Side-chain edits in a minibinder against S-adenosylmethionine synthetase

The target, listed as S-adenosylmethionine synthetase from Pseudomonadota and possibly a single domain of it: MKVQLLVSKWCPSCPQAEIIWKEAAEKRPMDLEILDVADKAGREVVSRLRIKTVPAVVIDGALKAVGVQPLSQVLQLLDT

The 92-residue starting binder: SSEVKKFKEKAKEGVEDPEEVKLMIYYILDQGHLEMAEVFFKLIKKVAKKSKNKKMRKLEKIAEKLVKVLKNGGDPEAIEEIKKELDKIFDD

Backbone model:
């Protein structure tokens, strides 16, 4: 399962999303990649999926969540 | 606030990029954050004054409208107008 967390340096809620998703990766098998929207790889995902806000979570190429969710909600998302 | 101060510092590079400015506007709209909108407008105003990118001047005008709409309580019709204008800037 490939998880891409899209973030930016100016996004105040993005550091919390990074903490939560790194913790989720310790509890569930995933390839977690954190992509800054200023970088080529992050830009490609934003453009392709027409992502409008950060933080955003892309799982196996599909946008699954935006904003910050508590860990329990993240784990529930991963278990479906 | 501390959150707005960090935004001001960290946004300086991103406001030179129209694609990142689009994300900033949507973020501010989602938060309904008037103080952040005011700081954002000041940043983009400086960049738009010196930018050779045509989108930056249009985005500056949207940033000004964003502040006005949030000062007036975030009227849903005014918010949808901003989103429509923003998306139009990036249409082919």
């Amino acid at each position: 399962m490939k998880v891409q967390l899209l973030v930016s340096k100016w996004c105040p809620s993005c550091p919390q999303a990074e903490i939560i998703w790194k913790e989720a990766a310790e509890k569930r098998p995933m390839d977690l990649e954190i992509l800054d929207v200023a970088d080529k790889a992050g830009r490609e995902v934003v453009s392709r999926l027409r992502i409008k806000t950060v933080p955003a979570v892309v799982i196996d190429g599909a946008l699954k969540a935006v904003g910050v969710q508590p860990l329990s909600q993240v784990l529930q998302l991963l278990d479906t | 606030s501390s959150e707005v101060k960090k935004f001001k510092e960290k946004a300086k590079e991103g406001v030179e990029d129209p694609e990142e400015v689009k994300l900033m506007i949507y973020y501010i709209l989602d938060q309904g954050h008037l103080e952040m909108a005011e700081v954002f407008f000041k940043l983009i105003k400086k960049v738009a004054k010196k930018s050779k990118n045509k989108k930056m001047r249009k985005l500056e005008k949207i940033a000004e409208k964003l502040v006005k709409v949030l000062k007036n309580g975030g009227d849903p019709e005014a918010i949808e107008e901003i989103k429509k204008e923003l998306d139009k800037i990036f249409d082919d």

The site comprises a target loop from Lys9 to Pro12, the adjoining Ser13, and a neighbouring surface that includes Val37, Arg43 and Lys52. The binder meets it mainly with its first two helices. Nothing here is measured in a laboratory: structures and outcomes alike are computed. Every edit is to the binder, and each mutant is compared with the baseline, the best design up to that point.

The first mutant combines Lys10Arg, Glu20Tyr and Asp30Tyr. Lys10 rests on target Lys9 and Trp10, Glu20 hydrogen-bonds to that tryptophan and touches target Val37, and Asp30 grazes target Thr53. The mutant comes out far behind in the prediction, with no reliable pose. The new tyrosines may be too bulky.

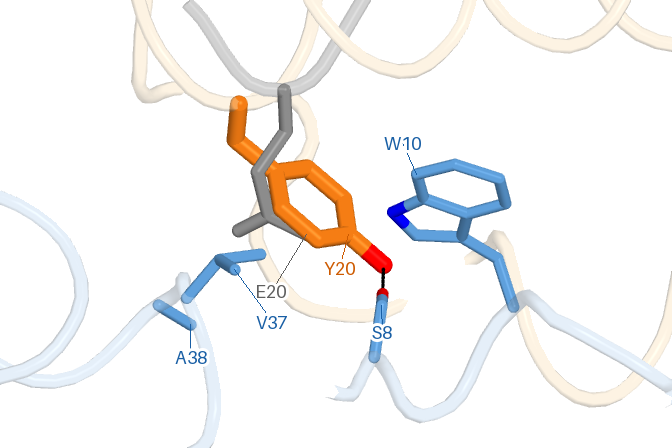
Glu20Tyr near target Trp10, Val37 and Ala38, with the old side chain gray, the new one orange and target residues blue. These views use one predicted model apiece and draw its polar contacts as dashes; the text goes by what most predictions agree on, which may be fewer bonds.

Glu20Leu replaces the same hydrogen-bonding glutamate, alongside Glu77Lys and Ile82Val, which have no steady target contact. The prediction puts this mutant plainly behind. Leu20 lies against target Val37 and Ala38, and binder Glu13 gains a salt bridge to target Lys9. Losing the bond to target Trp10 may outweigh these gains, though the remote edits could also contribute.

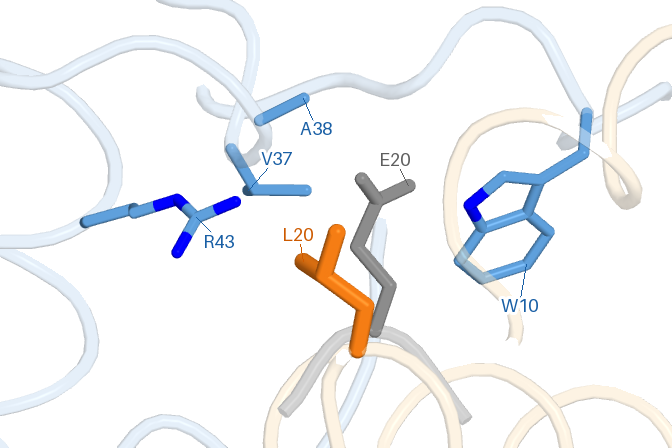
Glu20Leu near target Trp10, Val37 and Ala38.

Ala11Gly, Leu23Lys and Met24Phe all alter residues touching target Trp10, Ala11 only faintly. Leu23 also meets target Val37, Lys52 and Thr53. This mutant falls far behind and has no dependable pose. One possible cause is a positive charge placed among nonpolar groups and near a target lysine.

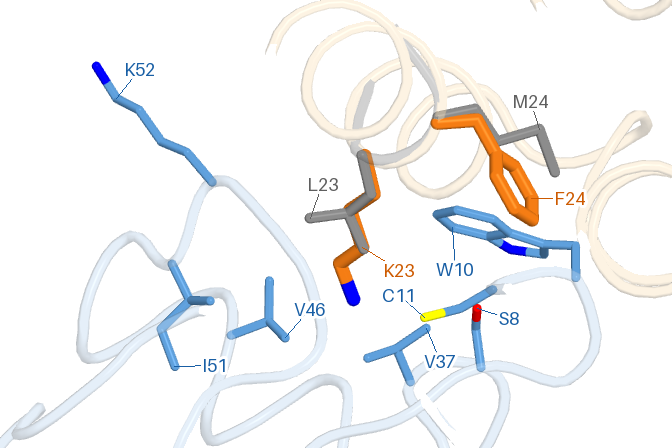
Leu23Lys and Met24Phe laid onto the baseline pose near target Trp10, Val37 and Lys52.

Next come Glu20Lys, Met24Val and Tyr26His. Glu20 and Met24 contact target Trp10, while Tyr26 lies along target Lys52. The result is far behind, without a trustworthy pose. Lysine cannot accept a hydrogen bond as glutamate does, and the smaller replacements may cover less surface.

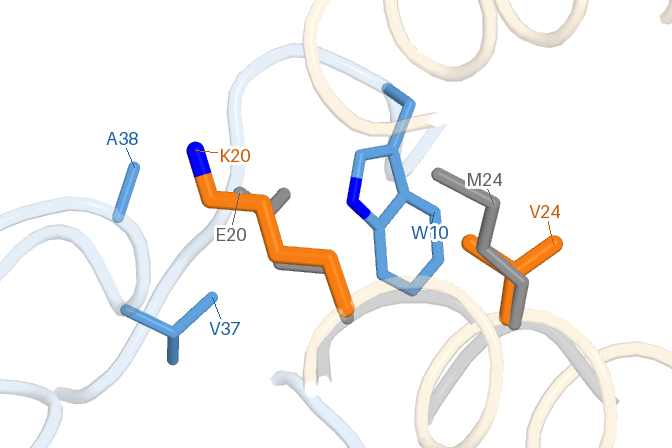
Glu20Lys and Met24Val laid onto the baseline pose near target Trp10, Val37 and Ala38.

Asp17Asn, Tyr27Glu and Asp30Phe follow. Asp17 forms a salt bridge with target Arg43, and Asp30 brushes target Thr53. Tyr27 covers target Trp10, Cys11 and Pro12 and hydrogen-bonds to Ser13. The mutant lands far behind. Asn17 still touches the arginine but without charge pairing, Glu27 keeps only the tryptophan, and Phe30 finds no lasting partner. Losing both the ring's coverage and the salt bridge probably matters.

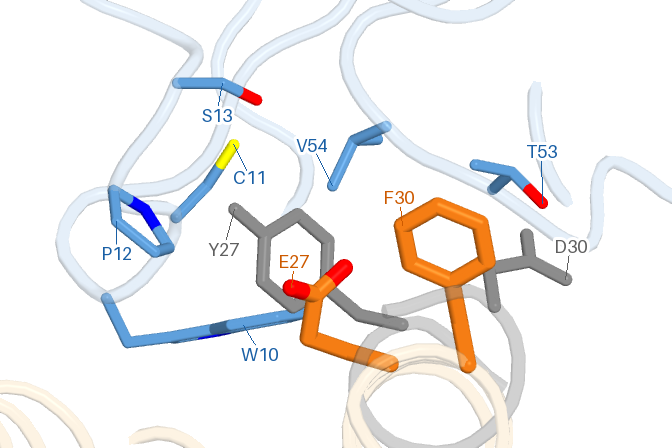
Tyr27Glu and Asp30Phe near target Trp10, Pro12, Ser13 and Thr53.

Glu19Phe and Ile44Val change residues in helices 2 and 3 that make no steady target contact. This mutant comes out plainly ahead in the prediction, and both edits enter the baseline. Phe19 settles against target Arg43 and Val46, while Val44 stays off the interface and binder Glu20 leaves target Val37. The ring is the likelier contributor, since it suits both a valine and an arginine's flat charged group.

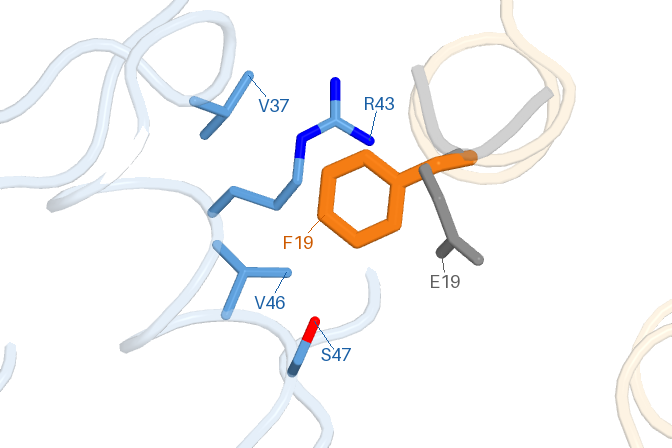
Glu19Phe near target Val37, Arg43 and Val46.

Glu3Met, Phe19Ile and Tyr27Phe alter the residues touching, respectively, target Pro12, the Arg43 and Val46 patch, and Trp10, Pro12 and Ser13. The prediction leaves this mutant far behind. Ile19 keeps its partners, but Met3 and Phe27 lose steady contact. The tyrosine hydroxyl, which bonds to the serine and its backbone, may help seat the ring.

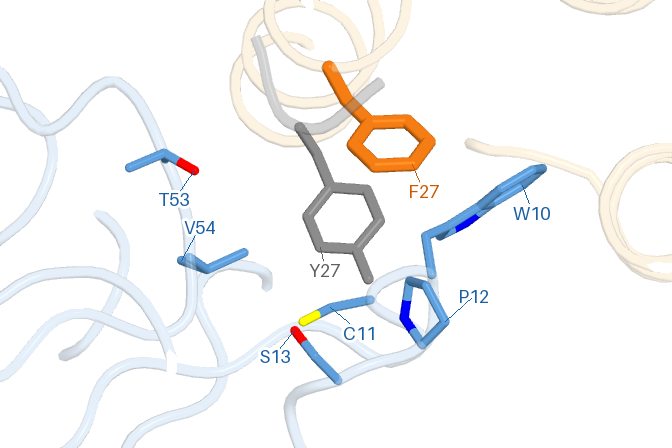
Tyr27Phe near target Trp10, Pro12 and Ser13.

Lys10Arg is now paired with Glu20Ala and Asp87Glu. Lys10 touches target Lys9 and Trp10, Glu20 touches Ala38 and bonds to Trp10, and Asp87 forms a salt bridge with Lys52. The mutant finishes far behind. Arg10 keeps the same neighbours, whereas Ala20 and Glu87 only skim the tryptophan and Lys52, respectively. The lost polar links are the likelier cause.

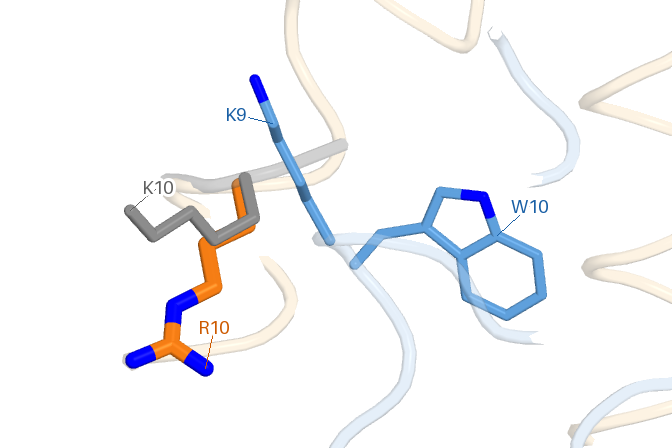
Lys10Arg near target Lys9 and Trp10.

Glu20Ala, Leu23Arg and Tyr27Trp change successive turns of helix 2, all contacting target Trp10. Leu23 also reaches target Val37 and Lys52, and Tyr27 reaches Pro12 and Ser13. Far behind is the computed outcome, and no pose is convincing. Changing size and charge together may spoil the fit around the tryptophan.

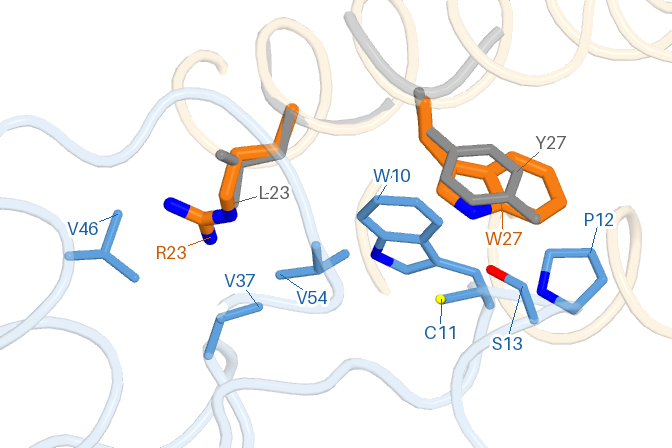
Tyr27Trp and Leu23Arg laid onto the baseline pose near target Trp10, Pro12, Ser13 and Val37.

Another mutant carries Glu3Thr, Phe7Tyr and Leu23Tyr. Glu3 touches target Pro12, Phe7 touches Trp10, and Leu23 sits among Trp10, Val37 and Lys52. It comes out far behind. Thr3 keeps the proline, but Tyr7 makes only glancing contact. Tyr23 trades the tryptophan for target Val46 and a bond to the Ile51 backbone, while binder Tyr27 loses Trp10 and Ser13. The larger residue at 23 may disturb the seating of helix 2.

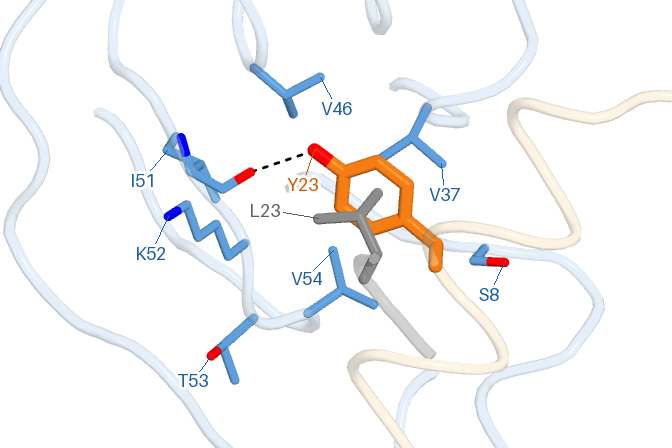
Leu23Tyr near target Val37, Val46, Ile51 and Lys52.

Phe7His, Leu23Ala and Tyr27Phe again alter residues bordering target Trp10, including the tyrosine bonded to target Ser13. This mutant trails far behind, its pose uncertain. Less nonpolar surface and a missing hydroxyl could both be responsible.

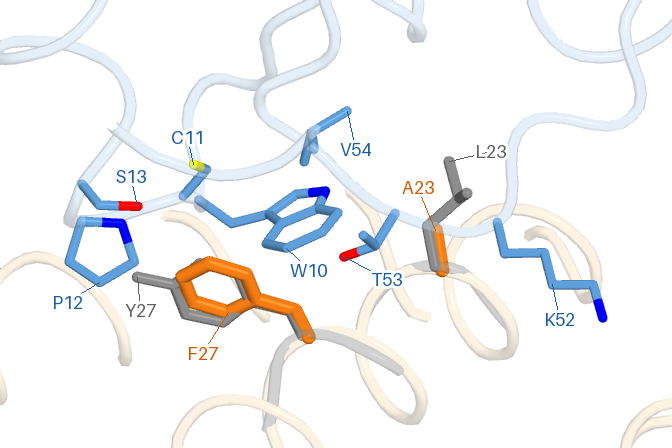
Tyr27Phe and Leu23Ala laid onto the baseline pose near target Trp10, Ser13 and Lys52.

Gly14Glu, Glu20Leu and Gly74Ala come next. Neither loop glycine has a steady target contact, while Glu20 bonds to target Trp10 and touches Ala38. The prediction places the mutant plainly ahead, and all three edits are kept. In a shifted pose, Glu14 forms a salt bridge with target Lys9 and a hydrogen bond to Trp10, and Leu20 covers Val37 and Ala38. Ala74 stays off the interface. Glu14 seems to take over the polar role of Glu20, which may explain why leucine fares better here than before.

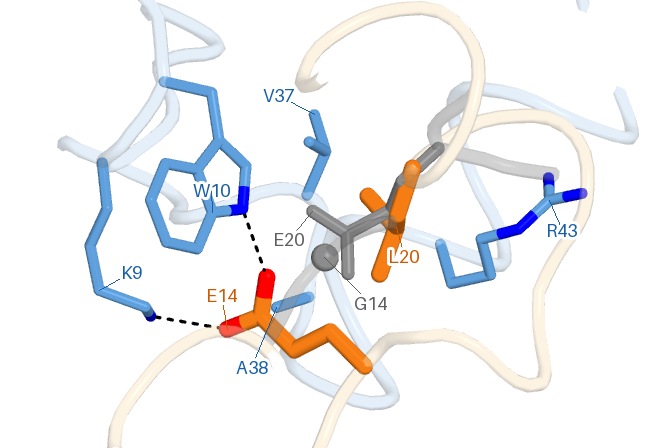
Glu20Leu and Gly14Glu near target Lys9, Trp10, Val37 and Ala38.

Asp17Arg, Leu23Ser and Asp91Gly act on this new baseline. The aspartates form salt bridges with target Arg43 and Lys52, respectively, and Leu23 touches Trp10 and Val54. The mutant drops far behind, with no credible pose. Arginine facing arginine probably repels, and serine offers little nonpolar surface.

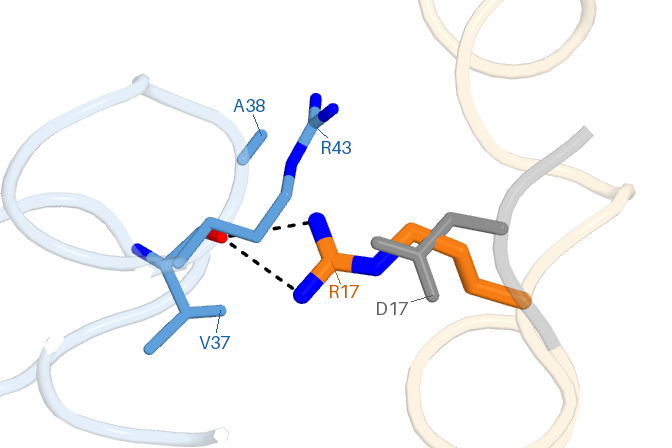
Asp17Arg near target Val37, Ala38 and Arg43.

In the mutant with Ala11Ser, Met24Arg and Asp30Ser, the first two edits replace residues on target Trp10 and the third a residue on Pro12. It ends far behind. Arg24 still touches the tryptophan, but Ser11 and binder Leu23 lose it, and Ser30 scarcely reaches the proline. More polar surroundings may suit the indole ring poorly.

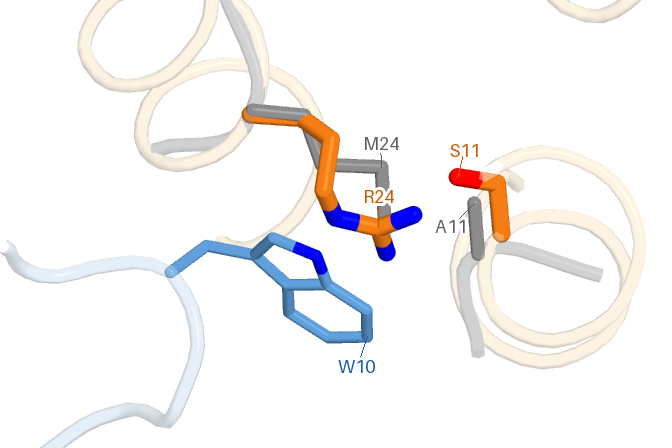
Met24Arg and Ala11Ser near target Trp10.

Leu20His, Tyr27Phe and Asp91His follow. Leu20 covers target Val37 and Ala38, Tyr27 touches Trp10 and Pro12, and Asp91 pairs with Lys52. Here the prediction puts the mutant far behind. His20 keeps its neighbours, but Phe27 loses the proline, His91 loses the lysine, and binder Asp17 parts from target Arg43. The broken salt bridges offer one explanation. Tyr27 has no hydrogen bond in this baseline, so its loss cannot be the reason.

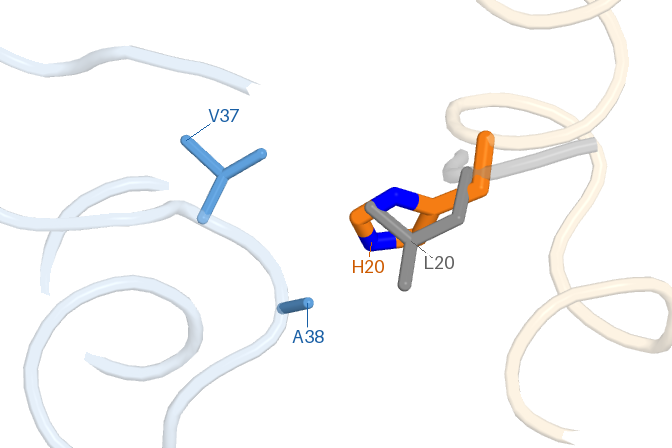
Leu20His near target Val37 and Ala38.

Lys10Glu, Lys22Arg and Asp30Ser replace residues that touch, in turn, target Lys9 and Trp10, the backbone of Lys52, and Pro12. The mutant comes out plainly behind. Glu10 and Arg22 preserve the old contacts and Ser30 loosens from the proline, which does little to explain the result.

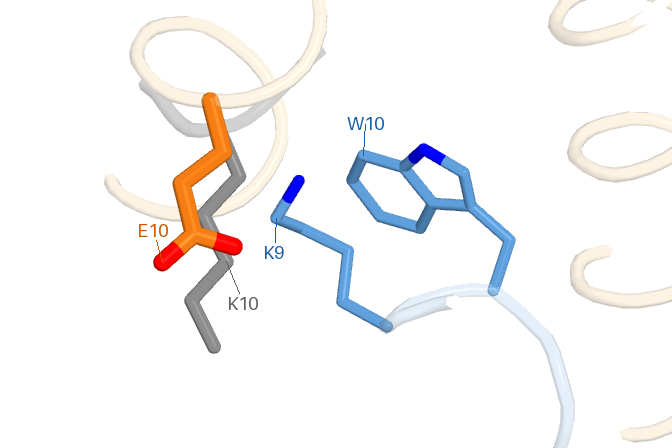
Lys10Glu near target Lys9 and Trp10.

Lys6Tyr is combined with Lys10Arg and Lys22Arg. Lys6 has no steady contact, Lys10 lies on target Lys9 and Trp10, and Lys22 bonds to the Lys52 backbone. This mutant moves plainly ahead in the prediction, and all three edits join the baseline. The pose shifts, with Tyr6 spreading over target Trp10, Cys11, Pro12 and Pro15. Arg10 keeps its partners, while Arg22 loses its bond and sits near the like-charged lysine. Binder Glu14 stops bonding to the tryptophan and nears target Asp36, also like-charged. The new ring, well suited to prolines, probably outweighs these costs.

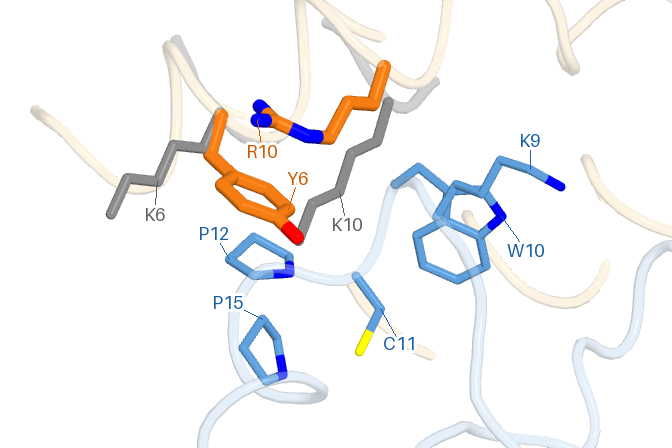
Lys6Tyr and Lys10Arg near target Trp10, Pro12 and Pro15, with the old binder laid onto the new pose.

Phe7Trp, Tyr26Trp and Tyr27Phe exchange aromatic rings. Phe7 touches target Trp10, Tyr26 touches Lys52, and Tyr27 covers Trp10 to Pro12 and again bonds to Ser13. The mutant comes out far behind. All three rings keep their packing partners, but the serine bonds disappear and binder Tyr6 loses target Trp10, Cys11 and Pro15. The missing hydroxyl and crowding by Trp7 are both plausible causes.

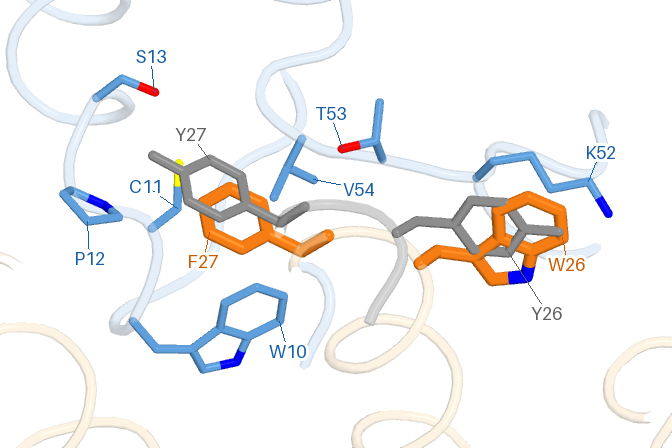
Tyr27Phe and Tyr26Trp near target Trp10, Pro12, Ser13 and Lys52.

Glu3Ala changes a residue on target Pro12, while Phe41Tyr and Ala78Gly lie off the interface. The prediction has this mutant about level, and the baseline stays. Ala3 still touches the proline, suggesting that this contact needs no charge.

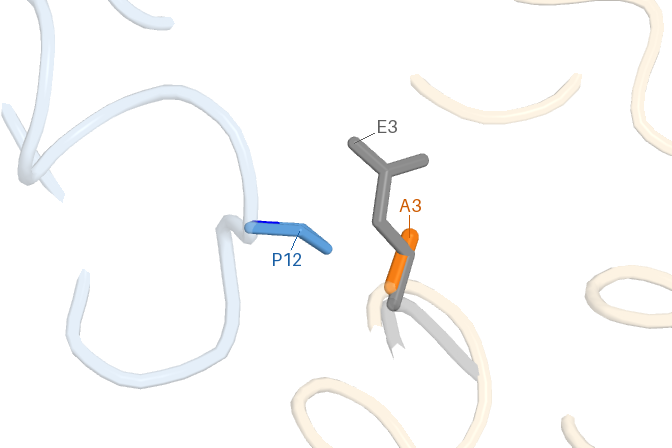
Glu3Ala near target Pro12.

The best design carries Lys6Tyr, Lys10Arg, Gly14Glu, Glu19Phe, Glu20Leu, Lys22Arg, Ile44Val and Gly74Ala. It comes out far ahead of the start, with a confidently predicted interface.

Its sequence: SSEVKYFKERAKEEVEDPFLVRLMIYYILDQGHLEMAEVFFKLVKKVAKKSKNKKMRKLEKIAEKLVKVLKNGADPEAIEEIKKELDKIFDD

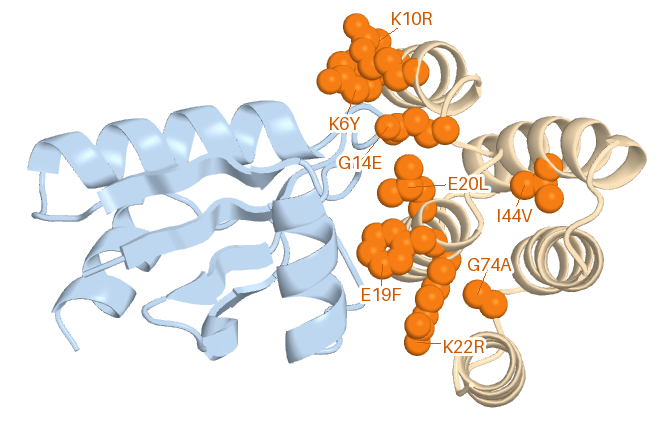
The whole final complex, with the target pale blue, the binder pale orange and side chains that differ from the start as orange spheres.

The predictions favor a largely nonpolar enclosure for target Trp10, built from binder Tyr6, Phe7, Leu23, Met24 and Tyr27, with the tyrosines extending over target Pro12 and the hydroxyl of Tyr27 available to Ser13. They also favor an aromatic ring at binder position 19 against target Arg43 and Val46, and leucine at 20 against Val37 and Ala38 when Glu14 accompanies it. Around this core, acidic binder residues 14, 17 and 87 pair with target Lys9, Arg43 and Lys52. Because edits come in groups, no single one is proven decisive. Still, the predictions argue against replacing binder Leu23 with charged, small or bulky residues, substituting Tyr27 even with phenylalanine, putting more polar residues at 11 and 24, or removing the acids that face the target's positive charges.